The binder covers a patch of strands and loops near the C-terminus of a bacterial 4-hydroxy-4-methyl-2-oxoglutarate aldolase, together with a short stretch from early in the chain. This surface offers prolines, aliphatic side chains, a tyrosine and exposed backbone, among a few polar and charged groups.

The target sequence is: MTETSIAMPEETICTADLSDAYSDELAYLGLAFRDFGKRSAFSGPIVTLDTFEDNGALRELLETKGDGQVIVVDGHGSTRCALLGGNLGELAEANGWYGIVINGFVRDTLELAEANVGIKALGTHPKKSLKRGVGAINVPLRIDGINIYPGAWLYADADGVIIAPQKLK

The binder is a nanobody that starts as: EVQLVESGGGLVQAGGSLRLFCAASGFAVRYYITAWLRQAPGKRREWVALILPDGKKNYAKSVKDRFTISRDNAKNTVSLQMNSLKPEDTAIYFCAKEDLGWGDEDDSWGQGTQVTVSS

All structures and binding outcomes here are computational estimates, and none has been measured. Numbering runs sequentially along each chain, without an antibody scheme. Each candidate makes one or more substitutions in the reference, meaning the best binder so far.

Is the Pro53Asn candidate predicted to bind more tightly or more loosely than the reference?

Prediction: Far more loosely. Pro53, in the binder's CDR2 loop, rests against target Pro165 and Gln166, and with asparagine there is no reliable bound pose. Proline offers a nonpolar ring and restrains the backbone, so the substitution may cost both packing and loop shape.

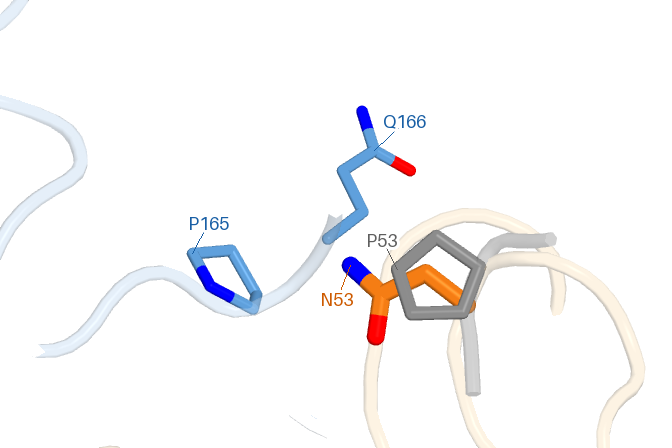
Pro53Asn is shown with the old side chain in gray, the new one in orange, and target Pro165 and Gln166 in blue. In every panel, a dashed line is a polar contact in that particular model; a bond that most other predictions lack is treated as absent in the text.

True or false: Asp54Tyr strengthens predicted binding.

Prediction: False; binding gets much weaker. Asp54 of CDR2 only grazes target Gln166, yet the tyrosine candidate cannot be placed with confidence. So faint a contact does not explain the loss, though a bulky ring may fit poorly in this part of the loop.

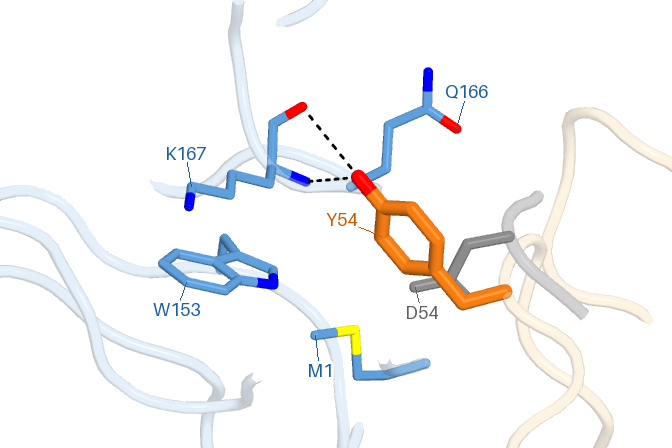
Asp54Tyr appears with target Trp153, Gln166 and Lys167.

Would you keep the Leu100Met candidate or drop it?

Prediction: Keep it; binding improves. Leu100 of CDR3 lies against target Ala27, Tyr149, Ile163, Ala164 and Pro165, and its backbone hydrogen-bonds to that of target Asn147. Methionine retains the bond and the packing against Tyr149, Ile163 and Pro165. No new partner explains the gain, but a flexible, unbranched chain may settle better into this hydrophobic patch. Met100 joins the reference.

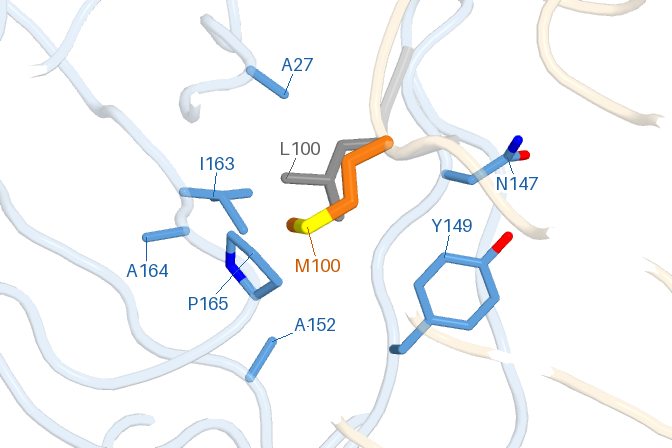
Leu100Met is drawn among target Ala27, Asn147, Tyr149, Ile163 and Pro165.

Should we expect tighter or looser binding from Asn58Thr?

Prediction: Neither; it binds about as well. Asn58 of CDR2 touches target Pro150 and hydrogen-bonds to its backbone. Threonine keeps the contact without the bond, which suggests that the bond is dispensable. The reference retains Asn58.

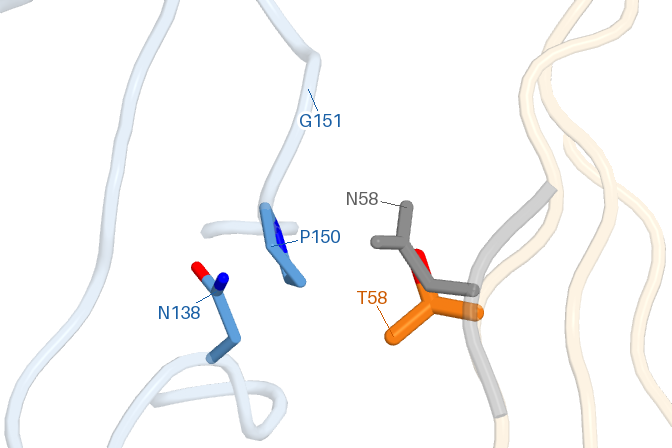
Asn58Thr is shown beside target Asn138, Pro150 and Gly151.

True or false: Leu52Gly improves modelled binding.

Prediction: False; binding weakens sharply. Leu52 of CDR2 covers target Gly151 and Ala152, small residues that let a side chain approach closely. Glycine yields no dependable complex, plausibly because it removes that cover and loosens the loop.

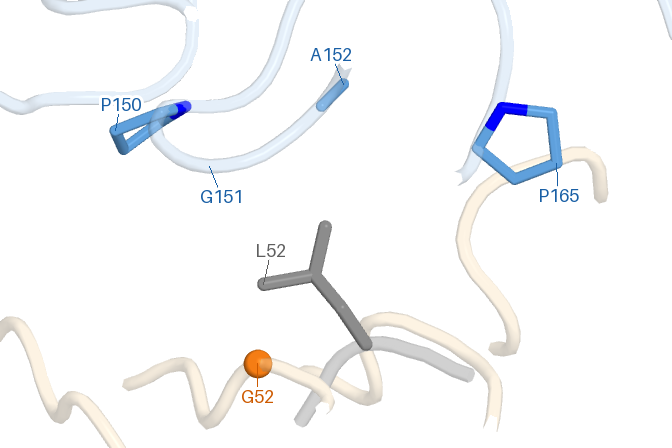
Leu52Gly appears with target Pro150, Gly151, Ala152 and Pro165.

Would you keep or drop a candidate combining Asp54His and Asn58Leu?

Prediction: Drop it; binding suffers badly. In the reference, these CDR2 positions brush target Gln166 and bond to the backbone of target Pro150, respectively. After the substitutions, the pose is uncertain. Leucine's side chain cannot make that bond, but threonine manages without it, so the cause may be leucine's shape, the loss of Asp54 or both.

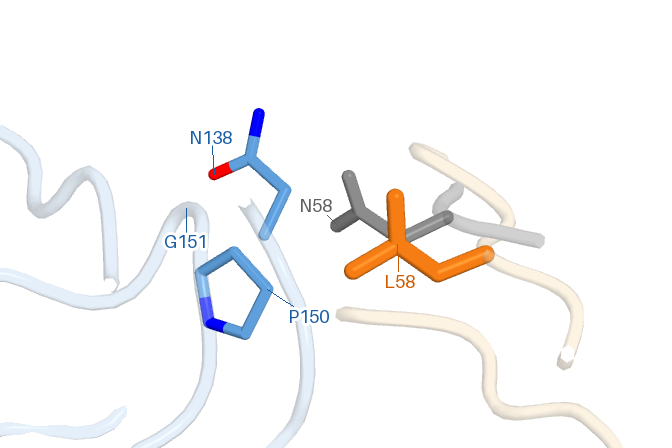
Asn58Leu is drawn near target Asn138, Pro150 and Gly151.

Do Ile33Gly and Leu52Trp together make computed binding tighter or looser?

Prediction: Much looser. Ile33 of CDR1 leans on target Tyr149 and Pro165, while binder Leu52 covers target Gly151 and Ala152. The candidate has no convincing bound arrangement. Glycine may leave a gap and tryptophan may crowd its neighbours, but their effects cannot be separated.

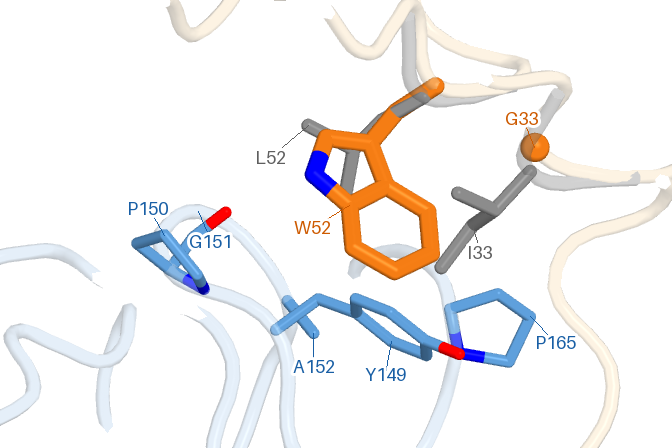
Ile33Gly and Leu52Trp are laid onto the earlier design's pose, beside target Tyr149, Gly151, Ala152 and Pro165.

True or false: Gly103Ala is expected to strengthen binding.

Prediction: False; binding is essentially unchanged. Gly103 of CDR3 skims target Arg142, and alanine adds only a glancing contact with target Gly145. Its methyl group probably buries too little surface to matter, and Gly103 stays.

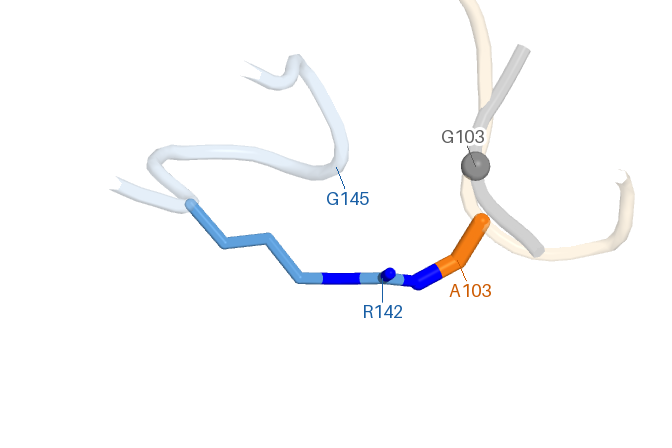
Gly103Ala is shown with target Arg142 and Gly145.

Is Leu52Phe a substitution to keep or to drop?

Prediction: Drop it; binding falls steeply. Leucine's fit against target Gly151 and Ala152 gives way to a complex that cannot be modelled reliably. Phenylalanine is also hydrophobic, so size and shape seem to matter at this CDR2 position.

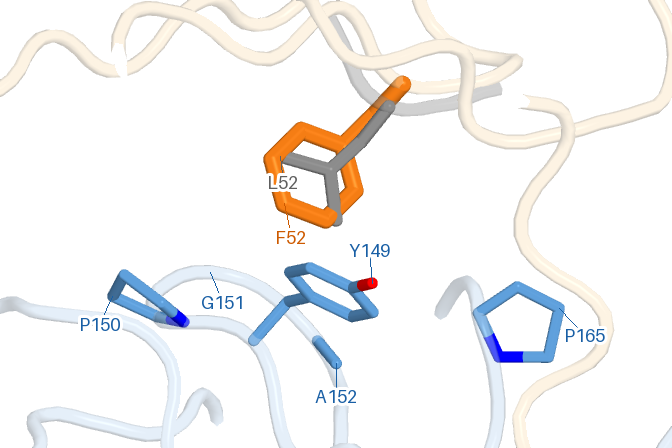
Leu52Phe appears beside target Tyr149, Gly151, Ala152 and Pro165.

With Gly103Gln and Asp104Glu, is predicted binding tighter or looser?

Prediction: Neither; it stays about level. In CDR3, Gln103 finds no lasting partner where glycine skims target Arg142, and the salt bridge from binder Asp104 to that arginine fades to a light touch with glutamate. The bridge may be worth little, as is common for charge pairs exposed to water. Neither substitution is carried forward.

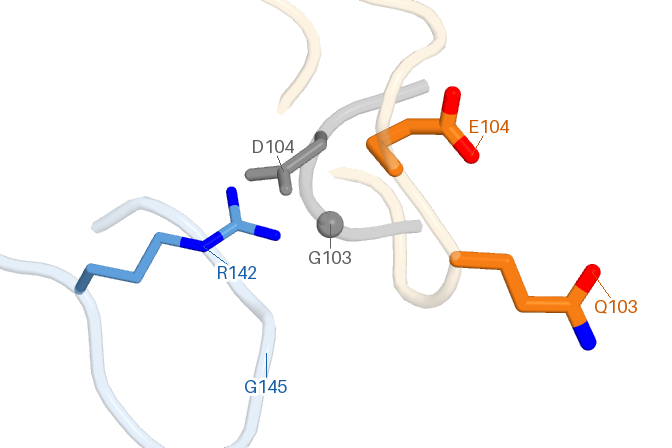
Gly103Gln and Asp104Glu are drawn with target Arg142 and Gly145.

True or false: Asp99Glu with Trp102Tyr strengthens modelled binding.

Prediction: True, binding improves. Either acid at CDR3 position 99 makes a backbone hydrogen bond to target Asn147. Binder Trp102 hardly reaches target Gly145, whereas the smaller tyrosine settles against both Gly145 and Ile146. That closer fit is a plausible explanation, although neither substitution is tested alone. Both enter the reference.

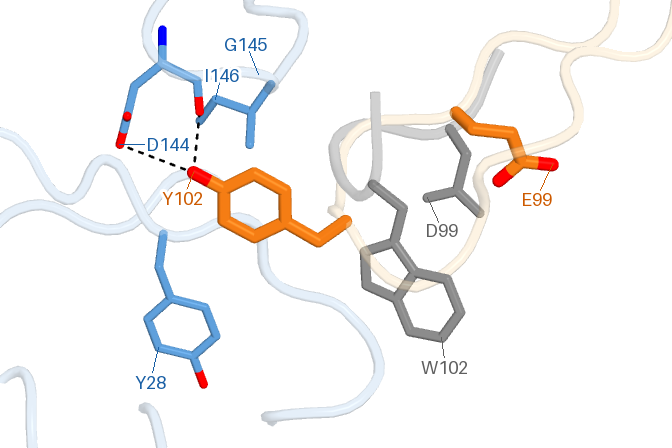
Asp99Glu and Trp102Tyr appear with target Tyr28, Asp144, Gly145 and Ile146.

Would you keep Gly101Asn or drop it?

Prediction: Keep it; binding strengthens. Gly101 of CDR3 has no consistent contact with the target. Asparagine hydrogen-bonds to the backbone of target Leu26 and rests on Ala27, so its short amide side chain appears to give the loop another anchor. The reference now includes Asn101.

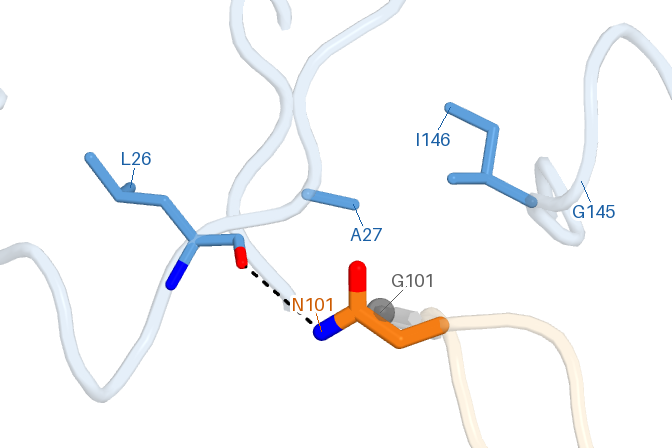
Gly101Asn is shown near target Leu26, Ala27, Gly145 and Ile146.

Is a candidate with Leu52His and Met100Leu expected to bind more tightly or more loosely?

Prediction: Far more loosely. His52 still covers target Gly151 and Ala152 and bonds to the backbone of target Pro150, while binder Asn58 loses its own bond there. Met100 in the current reference reaches target Leu26, Ala27, Tyr149, Ile163, Ala164 and Pro165. Leucine gives up Leu26, Ile163 and Pro165, though the backbone bond to target Asn147 survives. Both substitutions may contribute.

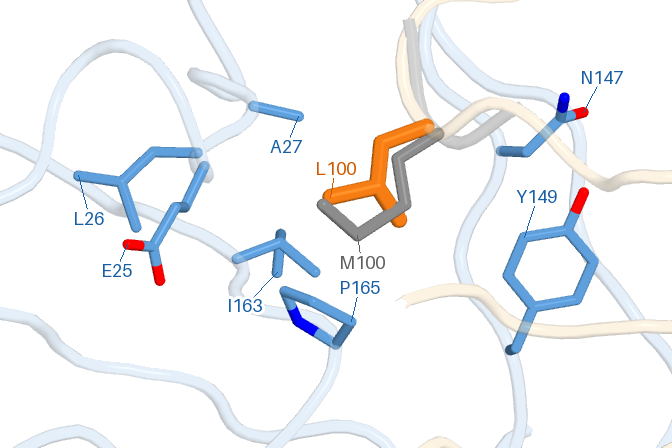
Met100Leu is drawn among target Leu26, Ala27, Tyr149, Ile163 and Pro165.

True or false: Met100Thr raises predicted affinity.

Prediction: False; binding is much weaker. Methionine spans the target's hydrophobic patch from Leu26 to Pro165, and threonine leaves no trustworthy pose. A short, branched side chain with a hydroxyl group probably cannot fill the same space.

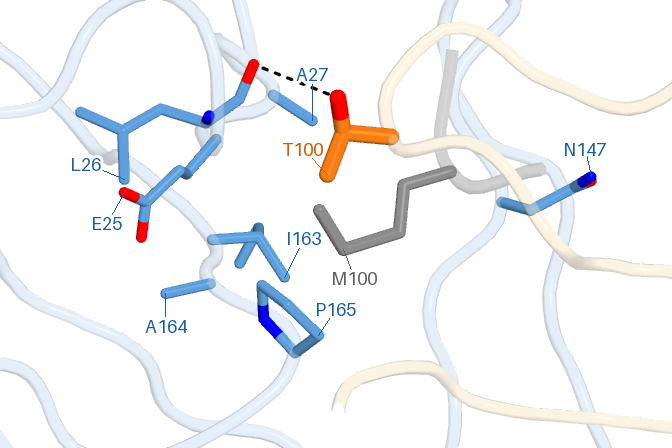
Met100Thr appears with target Leu26, Ala27, Ile163, Ala164 and Pro165.

Would you keep or drop Leu52His paired with Asp107Glu?

Prediction: Drop it; binding suffers greatly. Neither acid at CDR3 position 107 holds a contact with the target. His52 stays against target Gly151 and Ala152 and adds bonds to the backbones of Pro150 and Pro165, while binder Asn58 again loses its bond. The contact changes centre on histidine, but this pair cannot establish the cause.

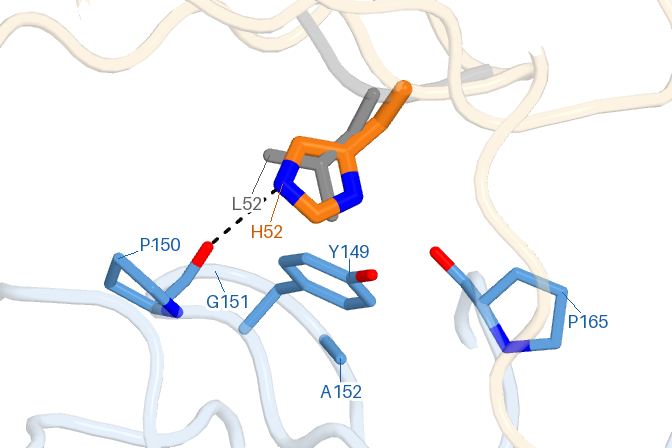
Leu52His is shown beside target Pro150, Gly151, Ala152 and Pro165.

Does Leu52His alone make modelled binding tighter or looser?

Prediction: Far looser, so histidine is enough to do the damage. It keeps leucine's partners and bonds to the backbones of target Pro150 and Pro165, and binder Asp54 gains a backbone bond to target Gln166. Binder Asn58 loses its bond, although Asn58Thr suggests that this alone costs little. The contacts do not readily explain the loss; perhaps the new bonds fail to repay the cost of stripping water from a polar ring and fitting it into leucine's place.

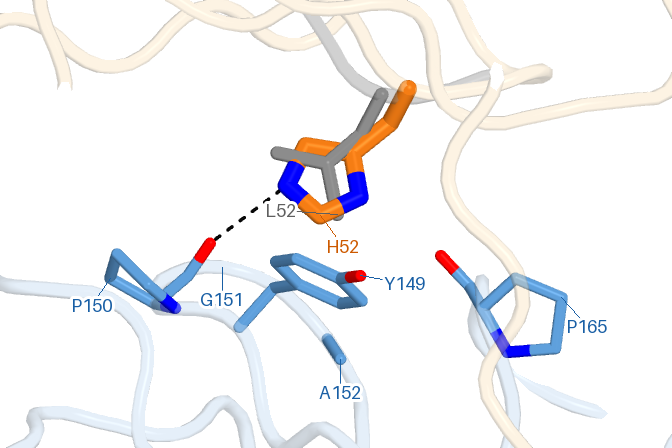
Leu52His is drawn with target Tyr149, Pro150, Gly151, Ala152 and Pro165.

True or false: Lys56Tyr strengthens computed binding.

Prediction: False; binding gets weaker. Lys56 of CDR2 lies against target Gly151 and hydrogen-bonds to its backbone. Tyrosine touches both Pro150 and Gly151 but loses that bond, and the bond from binder Asn58 also disappears. The added packing apparently does not make up for the disturbed polar contacts, and Lys56 stays.

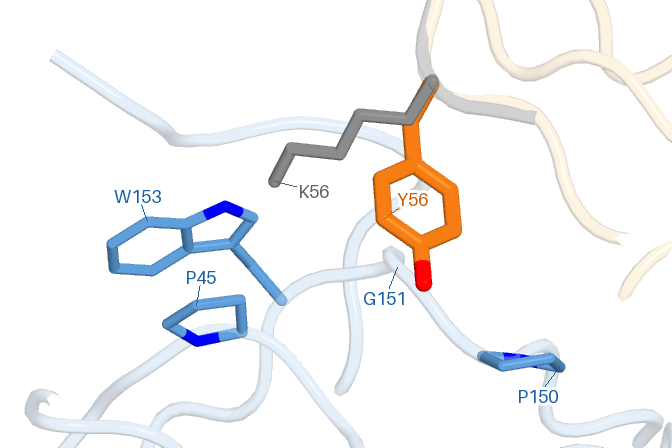
Lys56Tyr appears with target Pro45, Pro150, Gly151 and Trp153.

The best design overall carries Asp99Glu, Leu100Met, Gly101Asn and Trp102Tyr, all in CDR3. It has a confidently modelled interface and is predicted to bind far better than the starting nanobody.

Its sequence is: EVQLVESGGGLVQAGGSLRLFCAASGFAVRYYITAWLRQAPGKRREWVALILPDGKKNYAKSVKDRFTISRDNAKNTVSLQMNSLKPEDTAIYFCAKEEMNYGDEDDSWGQGTQVTVSS

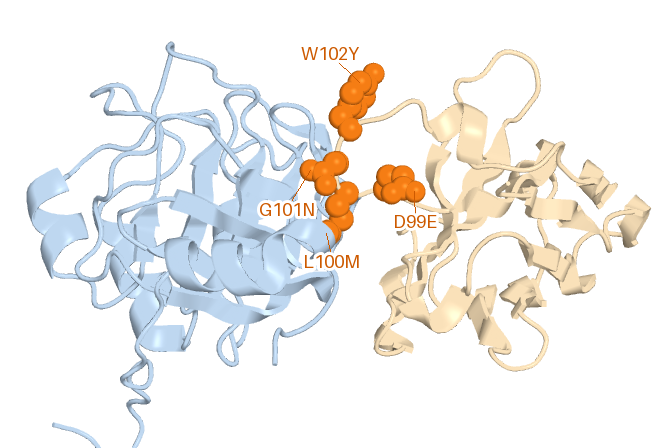
The whole final complex shows the target in pale blue and the binder in pale orange, with side chains that differ from the start as orange spheres.

Against this target, the predictions favor a CDR3 that combines hydrophobic packing with backbone hydrogen bonds. Binder position 100 does best with long, flexible methionine against target Tyr149, Ile163 and Pro165, less well with leucine and poorly with threonine. Position 101 benefits from a small amide that reaches the backbone of target Leu26. Glu99 and Tyr102 are favored as a pair, with backbone bonds in the final model from the former to target Asn147 and Tyr149, and from the latter to target Gly145. The substitutions tried at binder positions 103 and 104 make little difference.

Binder Ile33, Leu50 and Glu98 also gather around target Tyr149, and binder Trp47 covers target Val139 and Pro140, though none is tested alone. In CDR2, the predictions favor keeping aliphatic Leu52, rigid Pro53, small acidic Asp54 and hydrogen-bonding Lys56, with asparagine or threonine at 58. They argue against glycine or rings at 52, against tyrosine at 54 or 56, and against assuming that extra hydrogen bonds can replace a well-fitted nonpolar side chain.